The target was D-lactate dehydratase from Agaricomycetes, possibly a single domain of it: MFPRALIFIANGTEEMEFTITYDTLVRAGISCTSAFVPDKEGGPSQTSEGEGYVATCSRGVRITADTGLQSVKNDQYQDYDVVVVPGGAKGRNYLN

The starting binder was this nanobody, numbered sequentially along its chain: EVQLVESGGGVVQPGGSLRLSCAASGSILSDDILAWYRQAPGKQRELVALILPGNKPSSADSVKGRFTISRVNAKDTVYLQMNSLRPEDTALYYCYMIRLRGGIISDYWGQGTLVTVSS

Folding the sequences together gives this model.
């Protein structure tokens, strides 16, 4: 079974850093899941009709994440072997 | 900025073993991802094995049980132990590194070392 990576995305994320990270990991055989980090703790992270977790990136590109931060926290990150935070206004290091 | 230099390739009979080494200029960081790829003549480059932070190795199905990736960070070196070699393992083998630290992800390729399994 190939490893799984969790990649965070938020409003203000640099599109190129997120996209290059995701692409590089996938090309390396690492399965990637993106998770949206909302601007406010517990705030809404979906648009109408549950269209998901849309981040408006720093240059205006909108990217829909696969899931949300709260869902991943509820599972305590158990499905992921590595956690990555692309650089940006809210960058964090989640690599334990 | 990182240079990867592979060594240990050569000619071996089917069923034989080889250990490839990859020396990294500078330090291998604890959060680096390291891998071995191979490319046989006329084929696309394919992942053989990778090792995640926390010393978590994995191998492609085609080599599972036969090839093992390992890393020794104190020596800035990555290894590929290849056992039970088959003619279809003949390829140019590349060391590869993904550096996650520093915001924008970086990756680095070695020049490759040739493995020939003669039958």
């Amino acid at each position: 079974m190939f490893p799984r990576a969790l990649i965070f995305i938020a409003n203000g994320t640099e599109e190129m850093e997120f996209t290059i990270t995701y692409d590089t990991l996938v090309r390396a055989g690492i399965s990637c899941t993106s998770a949206f980090v909302p601007d406010k703790e517990g705030g809404p992270s979906q648009t109408s009709e549950g269209e998901g977790y849309v981040a408006t990136c720093s240059r205006g590109v909108r990217i829909t994440a696969d899931t949300g931060l709260q869902s991943v926290k509820n599972d305590q990150y158990q499905d992921y072997d590595v956690v990555v935070v692309p650089g940006g206004a809210k960058g964090r290091n989640y690599l334990n | 900025e990182v240079q990867l230099v592979e060594s240990g390739g050569g000619v071996v009979q089917p069923g034989g073993s080889l250990r490839l080494s990859c020396a990294a200029s500078g330090s291998i960081l604890s959060d680096d991802i390291l891998a071995w790829y191979r490319q046989a003549p006329g084929k696309q480059r394919e992942l053989v094995a990778l090792i995640l932070p926390g010393n978590k190795p994995s191998s492609a199905d085609s080599v599972k049980g036969r090839f093992t990736i390992s890393r020794v960070n104190a020596k800035d070196t990555v290894y590929l132990q290849m056992n039970s070699l088959r003619p279809e393992d003949t390829a140019l083998y590349y060391c590869y590194m993904i550096r996650l630290r520093g915001g924008i992800i970086s990756d680095y390729w070695g020049q490759g070392t040739l493995v020939t399994v003669s039958s």

All structures and binding effects here were computed rather than measured, and they may be mistaken.

## Mutant 1

K56H was predicted to bind worse than the starting design, which remained the reference, meaning the best design so far. Lys56, in the binder's CDR2 loop, had hydrogen-bonded to the backbone of target Asp81. The mutant had no reliable pose, leaving the cause uncertain.

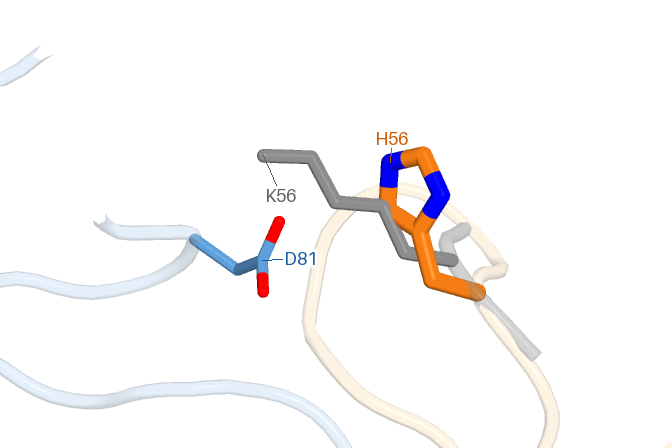
K56H beside target Asp81, with the old side chain gray, the new one orange and the target blue. Each close-up shows one of several predicted models, with close polar atoms joined by dashes; some don't hold up in repeat predictions, and the text doesn't count them.

## Mutant 2

Predicted binding was worse for L50G/S59N/L100F/D107L. Binder Leu50 had rested against target Pro3 and Ile30, and Leu100, in CDR3, against target Val84. Glycine removed one nonpolar side chain and phenylalanine enlarged the other, but without a trustworthy pose, no individual swap could be blamed.

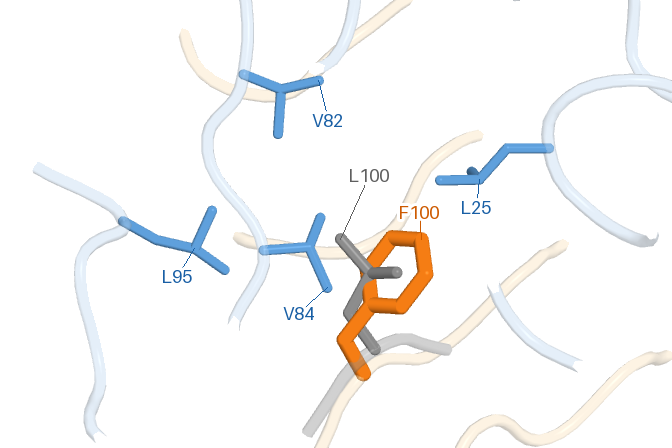
L100F, overlaid on the reference pose, near target Leu25, Val82 and Val84.

## Mutant 3

D31N/L52T/G54H/I105T was predicted to bind better and became the reference. In CDR3, Ile105 had lain along target helix residues Ile20, Thr21, Thr24 and Leu25. The smaller Thr105, which carries a hydroxyl, still packed against both threonines and added a hydrogen bond to Thr21.

In CDR2, Thr52 kept leucine's contacts with target Pro3 and Asp81, His54 grazed Asp81, and Lys56 gained a salt bridge to it. Binder Ile33 also reached target Val82, while Asn31 made no lasting contact. Either loop could have supplied the gain.

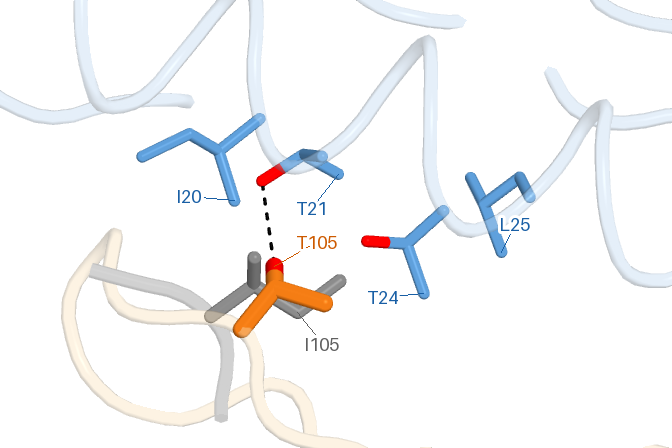
I105T beside target Ile20, Thr21, Thr24 and Leu25.

## Mutant 4

T52L/H54G/N55D, which reversed two of those swaps, was predicted to bind worse. Binder Lys56 lost its salt bridge to target Asp81, and binder Ile33 left target Val82. This suggested that the CDR2 swaps had supported those contacts, although the added negative charge might also have hurt.

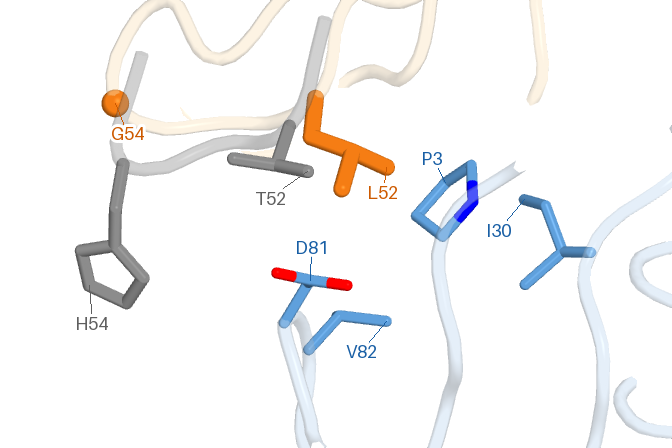
T52L/H54G near target Pro3, Ile30, Asp81 and Val82.

## Mutant 5

With L100D alone, the nanobody was predicted to bind far worse. Its Leu100 had lightly touched target Thr21, Val82 and Val84. No dependable pose emerged, but aspartate probably suited this largely nonpolar patch poorly, since burying a charge without a partner is costly.

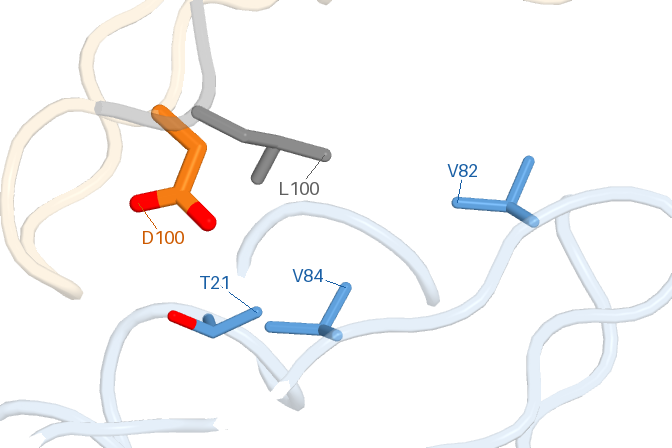
L100D near target Thr21, Val82 and Val84.

## Mutant 6

L100I was predicted to bind better and was carried forward. Where leucine had only brushed target Val84, isoleucine packed against it. The two are equal in size, but isoleucine branches closer to the backbone, so the gain likely came from shape.

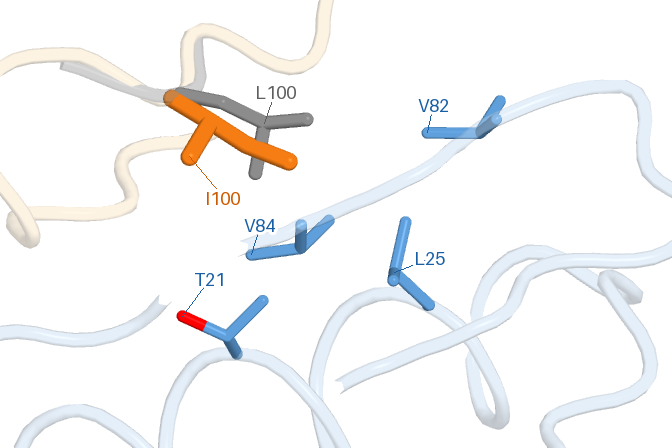
L100I among target Thr21, Leu25, Val82 and Val84.

## Mutant 7

For L50W/G103Y/D107A, the prediction was far worse binding. In the reference, binder Leu50 met target Pro3 and Ile30, Gly103 skimmed target Glu17, Thr21 and Gly87, and Asp107 leaned on target Thr24. Two large aromatic side chains may have crowded the interface, though no reliable pose confirmed this.

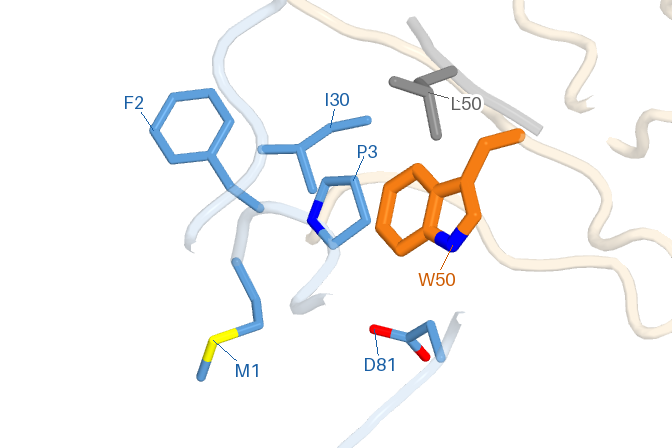
L50W near target Phe2, Pro3 and Ile30.

## Mutant 8

I33V was predicted to bind worse. In CDR1, Ile33 had spanned target Ile30 and Val82, whereas valine, one carbon smaller, reached only Val82. The lost nonpolar packing plausibly explained the cost in this reference.

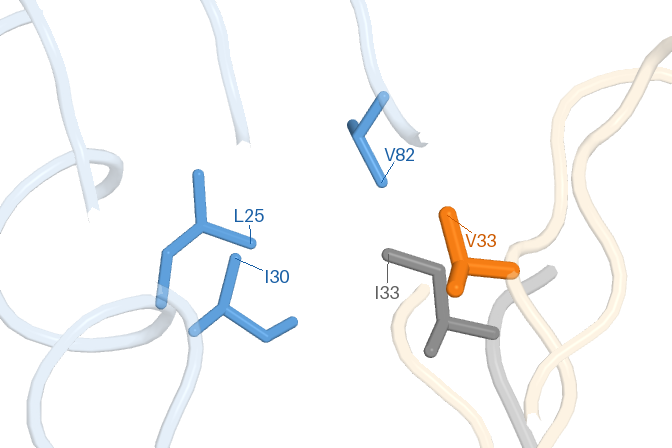
I33V beside target Leu25, Ile30 and Val82.

## Mutant 9

L50G/S58K/Y96F made predicted binding far worse, and the mutant could not be placed with confidence. Binder Ser58 and Tyr96 had made only glancing contacts, so losing Leu50's packing against target Pro3 and Ile30 was a reasonable but unproven explanation.

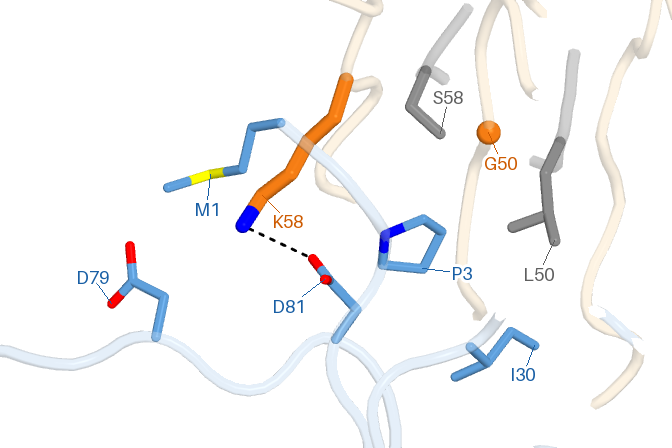
L50G/S58K near target Met1, Pro3, Ile30 and Asp81.

## Mutant 10

L50Q/K56R/S59R/G102L was predicted to bind far worse. It put a polar amide at a binder position facing nonpolar target Pro3 and Ile30, replaced the lysine paired with target Asp81, and enlarged two small residues. With no credible pose, these effects could not be separated.

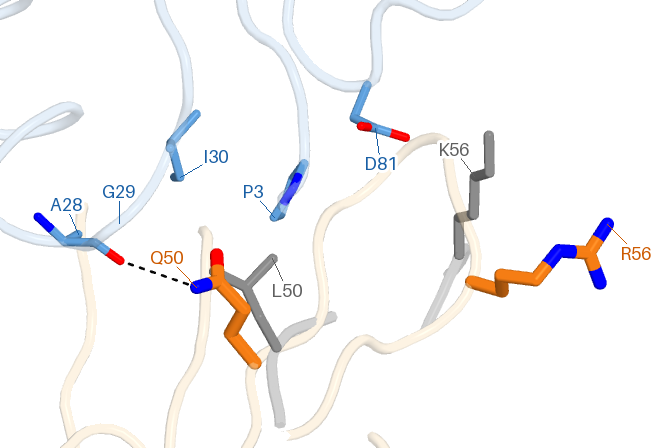
L50Q/K56R near target Pro3, Ile30 and Asp81.

## Mutant 11

S58R left predicted binding about the same and was not kept. Binder Ser58 had grazed target Met1 and Pro3, while arginine formed a salt bridge with target Asp81. That aspartate already had a partner in binder Lys56, so a second positive charge perhaps added little.

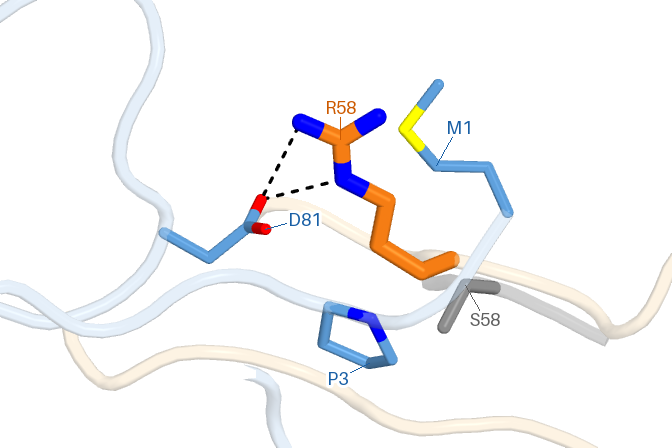
S58R beside target Met1, Pro3 and Asp81.

## Mutant 12

Together, S58W/I100T/T105L were predicted to make binding far worse. Leucine could not supply binder Thr105's side-chain hydroxyl near target Thr21, threonine offered target Val84 less nonpolar surface than binder Ile100 had, and tryptophan added bulk. Any of these might have mattered, as the pose was unresolved.

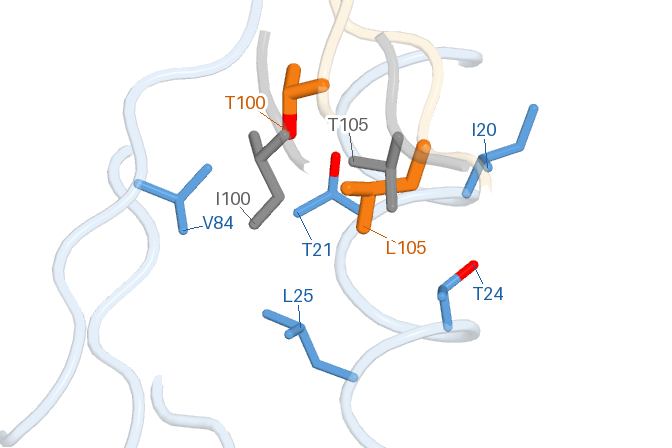
I100T/T105L near target Thr21, Thr24, Leu25 and Val84.

## Mutant 13

P53G/K56H/P57A was predicted to bind better and became the reference. In place of lysine's salt bridge, binder His56 hydrogen-bonded to target Asp81 and the backbone of target Met1, and packed against Pro3 and Asp81. Binder Gly53 and Ala57 made no stable contacts.

K56H alone had been unfavorable in the starting design. Removing two rigid prolines may have let CDR2 position the histidine ring, although swaps adopted in between could also have helped.

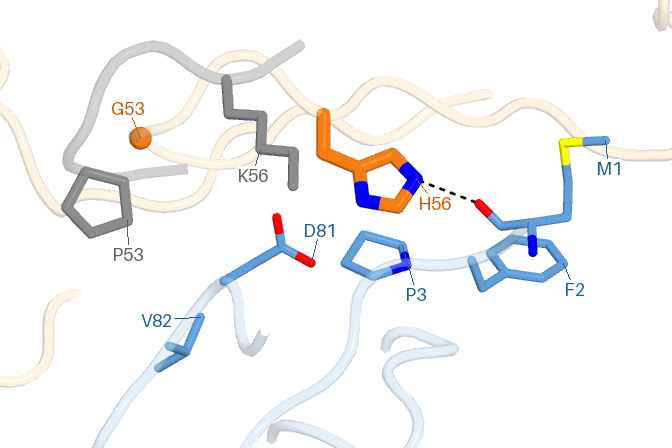
P53G/K56H near target Met1, Pro3, Asp81 and Val82.

## Mutant 14

With L50P, predicted binding was better, and the swap was kept. Binder Leu50 had packed against target Pro3, Ala28 and Ile30, while proline only skimmed Ala28, Gly29 and Ile30. Framework Leu47 gained contact with target Ala28, but binder Ile33 lost target Ile30. These contacts did not readily explain the improvement.

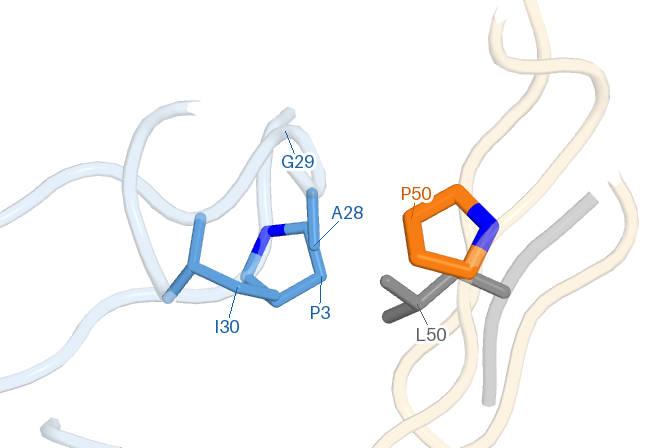
L50P beside target Pro3, Ala28, Gly29 and Ile30.

## Mutant 15

P50L/H54G/H56R/I100L was predicted to bind far worse. Binder His54 had by now been hydrogen-bonding to the backbone of target Asp81, a contact glycine lost. Binder Arg56 bonded to the backbone of target Tyr80 but gave up histidine's bonds to Met1 and Asp81. Binder Leu100 lacked isoleucine's close packing against target Leu25 and Val84. Gains elsewhere, including renewed packing by binder Leu50, apparently could not compensate.

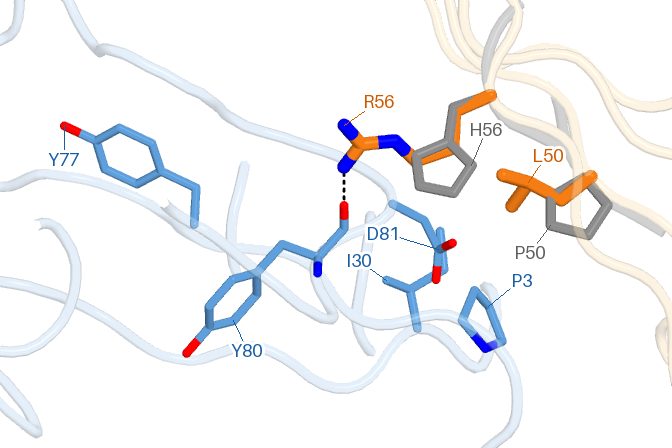
P50L/H56R, with the reference overlaid on the new pose, near target Pro3, Ile30, Tyr80 and Asp81.

## Mutant 16

I33Y/T52Y/I104M/T105Y gave far worse predicted binding and no convincing pose. All four binder residues had been packed against the target: Ile33 on Val82, Thr52 on Pro3 and Asp81, Ile104 on Glu17, and Thr105 on Thr21 and Thr24. Three tyrosines probably exceeded the available space.

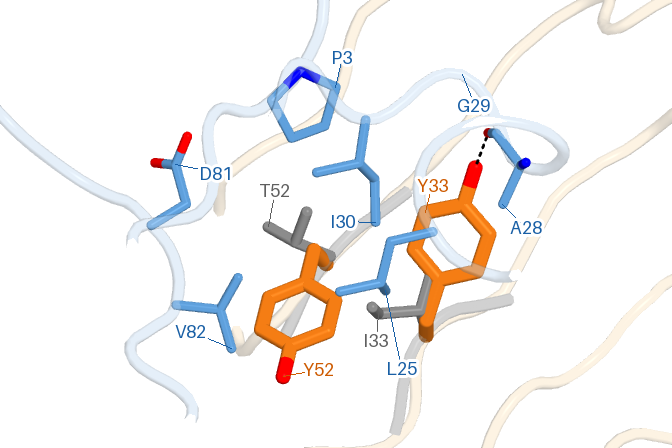
I33Y/T52Y near target Pro3, Ile30, Asp81 and Val82.

## Mutant 17

I33V, tried on the current reference, was predicted to bind about equally well and was not adopted. Valine contacted target Ile30 instead of Val82. Binder Pro50 also settled against Ile30, while binder His56 lost its packing against target Pro3. Contacts were exchanged here, which may explain why the earlier penalty disappeared.

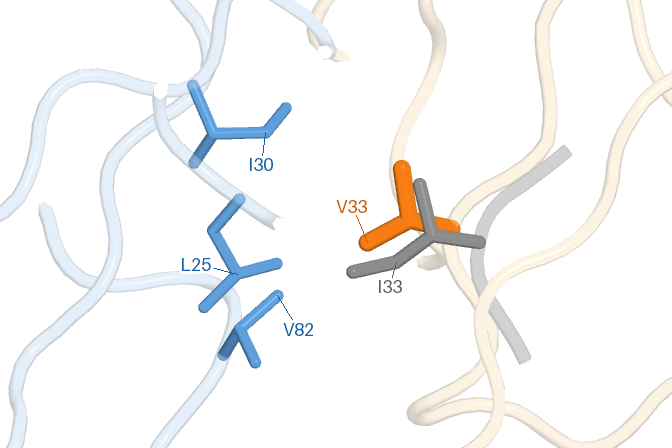
I33V near target Leu25, Ile30 and Val82.

## The final design

The best design was mutant 14, carrying D31N/L50P/L52T/P53G/G54H/K56H/P57A/L100I/I105T. It was predicted to bind far better than the start, with moderate confidence in its modelled interface.

Its sequence was: EVQLVESGGGVVQPGGSLRLSCAASGSILSNDILAWYRQAPGKQRELVAPITGHNHASSADSVKGRFTISRVNAKDTVYLQMNSLRPEDTALYYCYMIRIRGGITSDYWGQGTLVTVSS

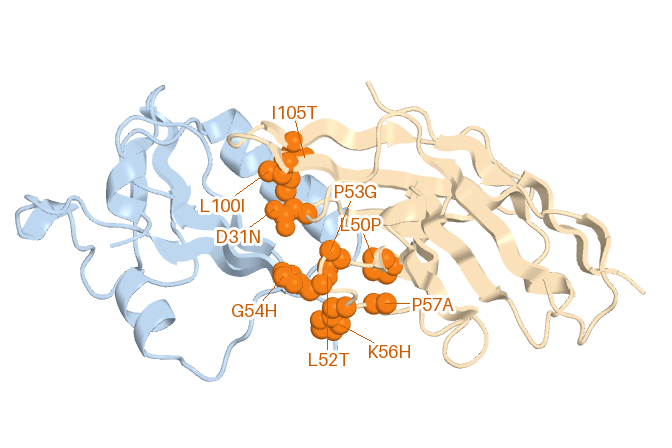
The final complex, with the target pale blue, the binder pale orange and changed side chains as orange spheres.

## What this target wanted

The predictions favored branched, nonpolar binder side chains over the target's hydrophobic patch: Ile33 on target Val82, Ile98 on target Thr24 and Leu25, and Ile100 on target Leu25 and Val84. Position 100 gave the clearest evidence, with isoleucine preferred to leucine. Along the target helix, binder Ile104 met Glu17, binder Thr105 offered a small hydrogen-bonding partner to Thr21, and framework Tyr37 and Leu47 engaged the Arg27 backbone and Ala28, respectively.

Around target Met1, Pro3 and Asp81, the predictions favored a compact Thr52 and histidines at binder positions 54 and 56 that both packed and hydrogen-bonded, though all were adopted in combinations. Proline was preferred to leucine at binder position 50.

They argued against a negative charge at binder position 100 and, less directly, against bulky aromatics at 33, 50, 52 and 105 or glycine at 50. An extra salt bridge to target Asp81 brought no predicted benefit.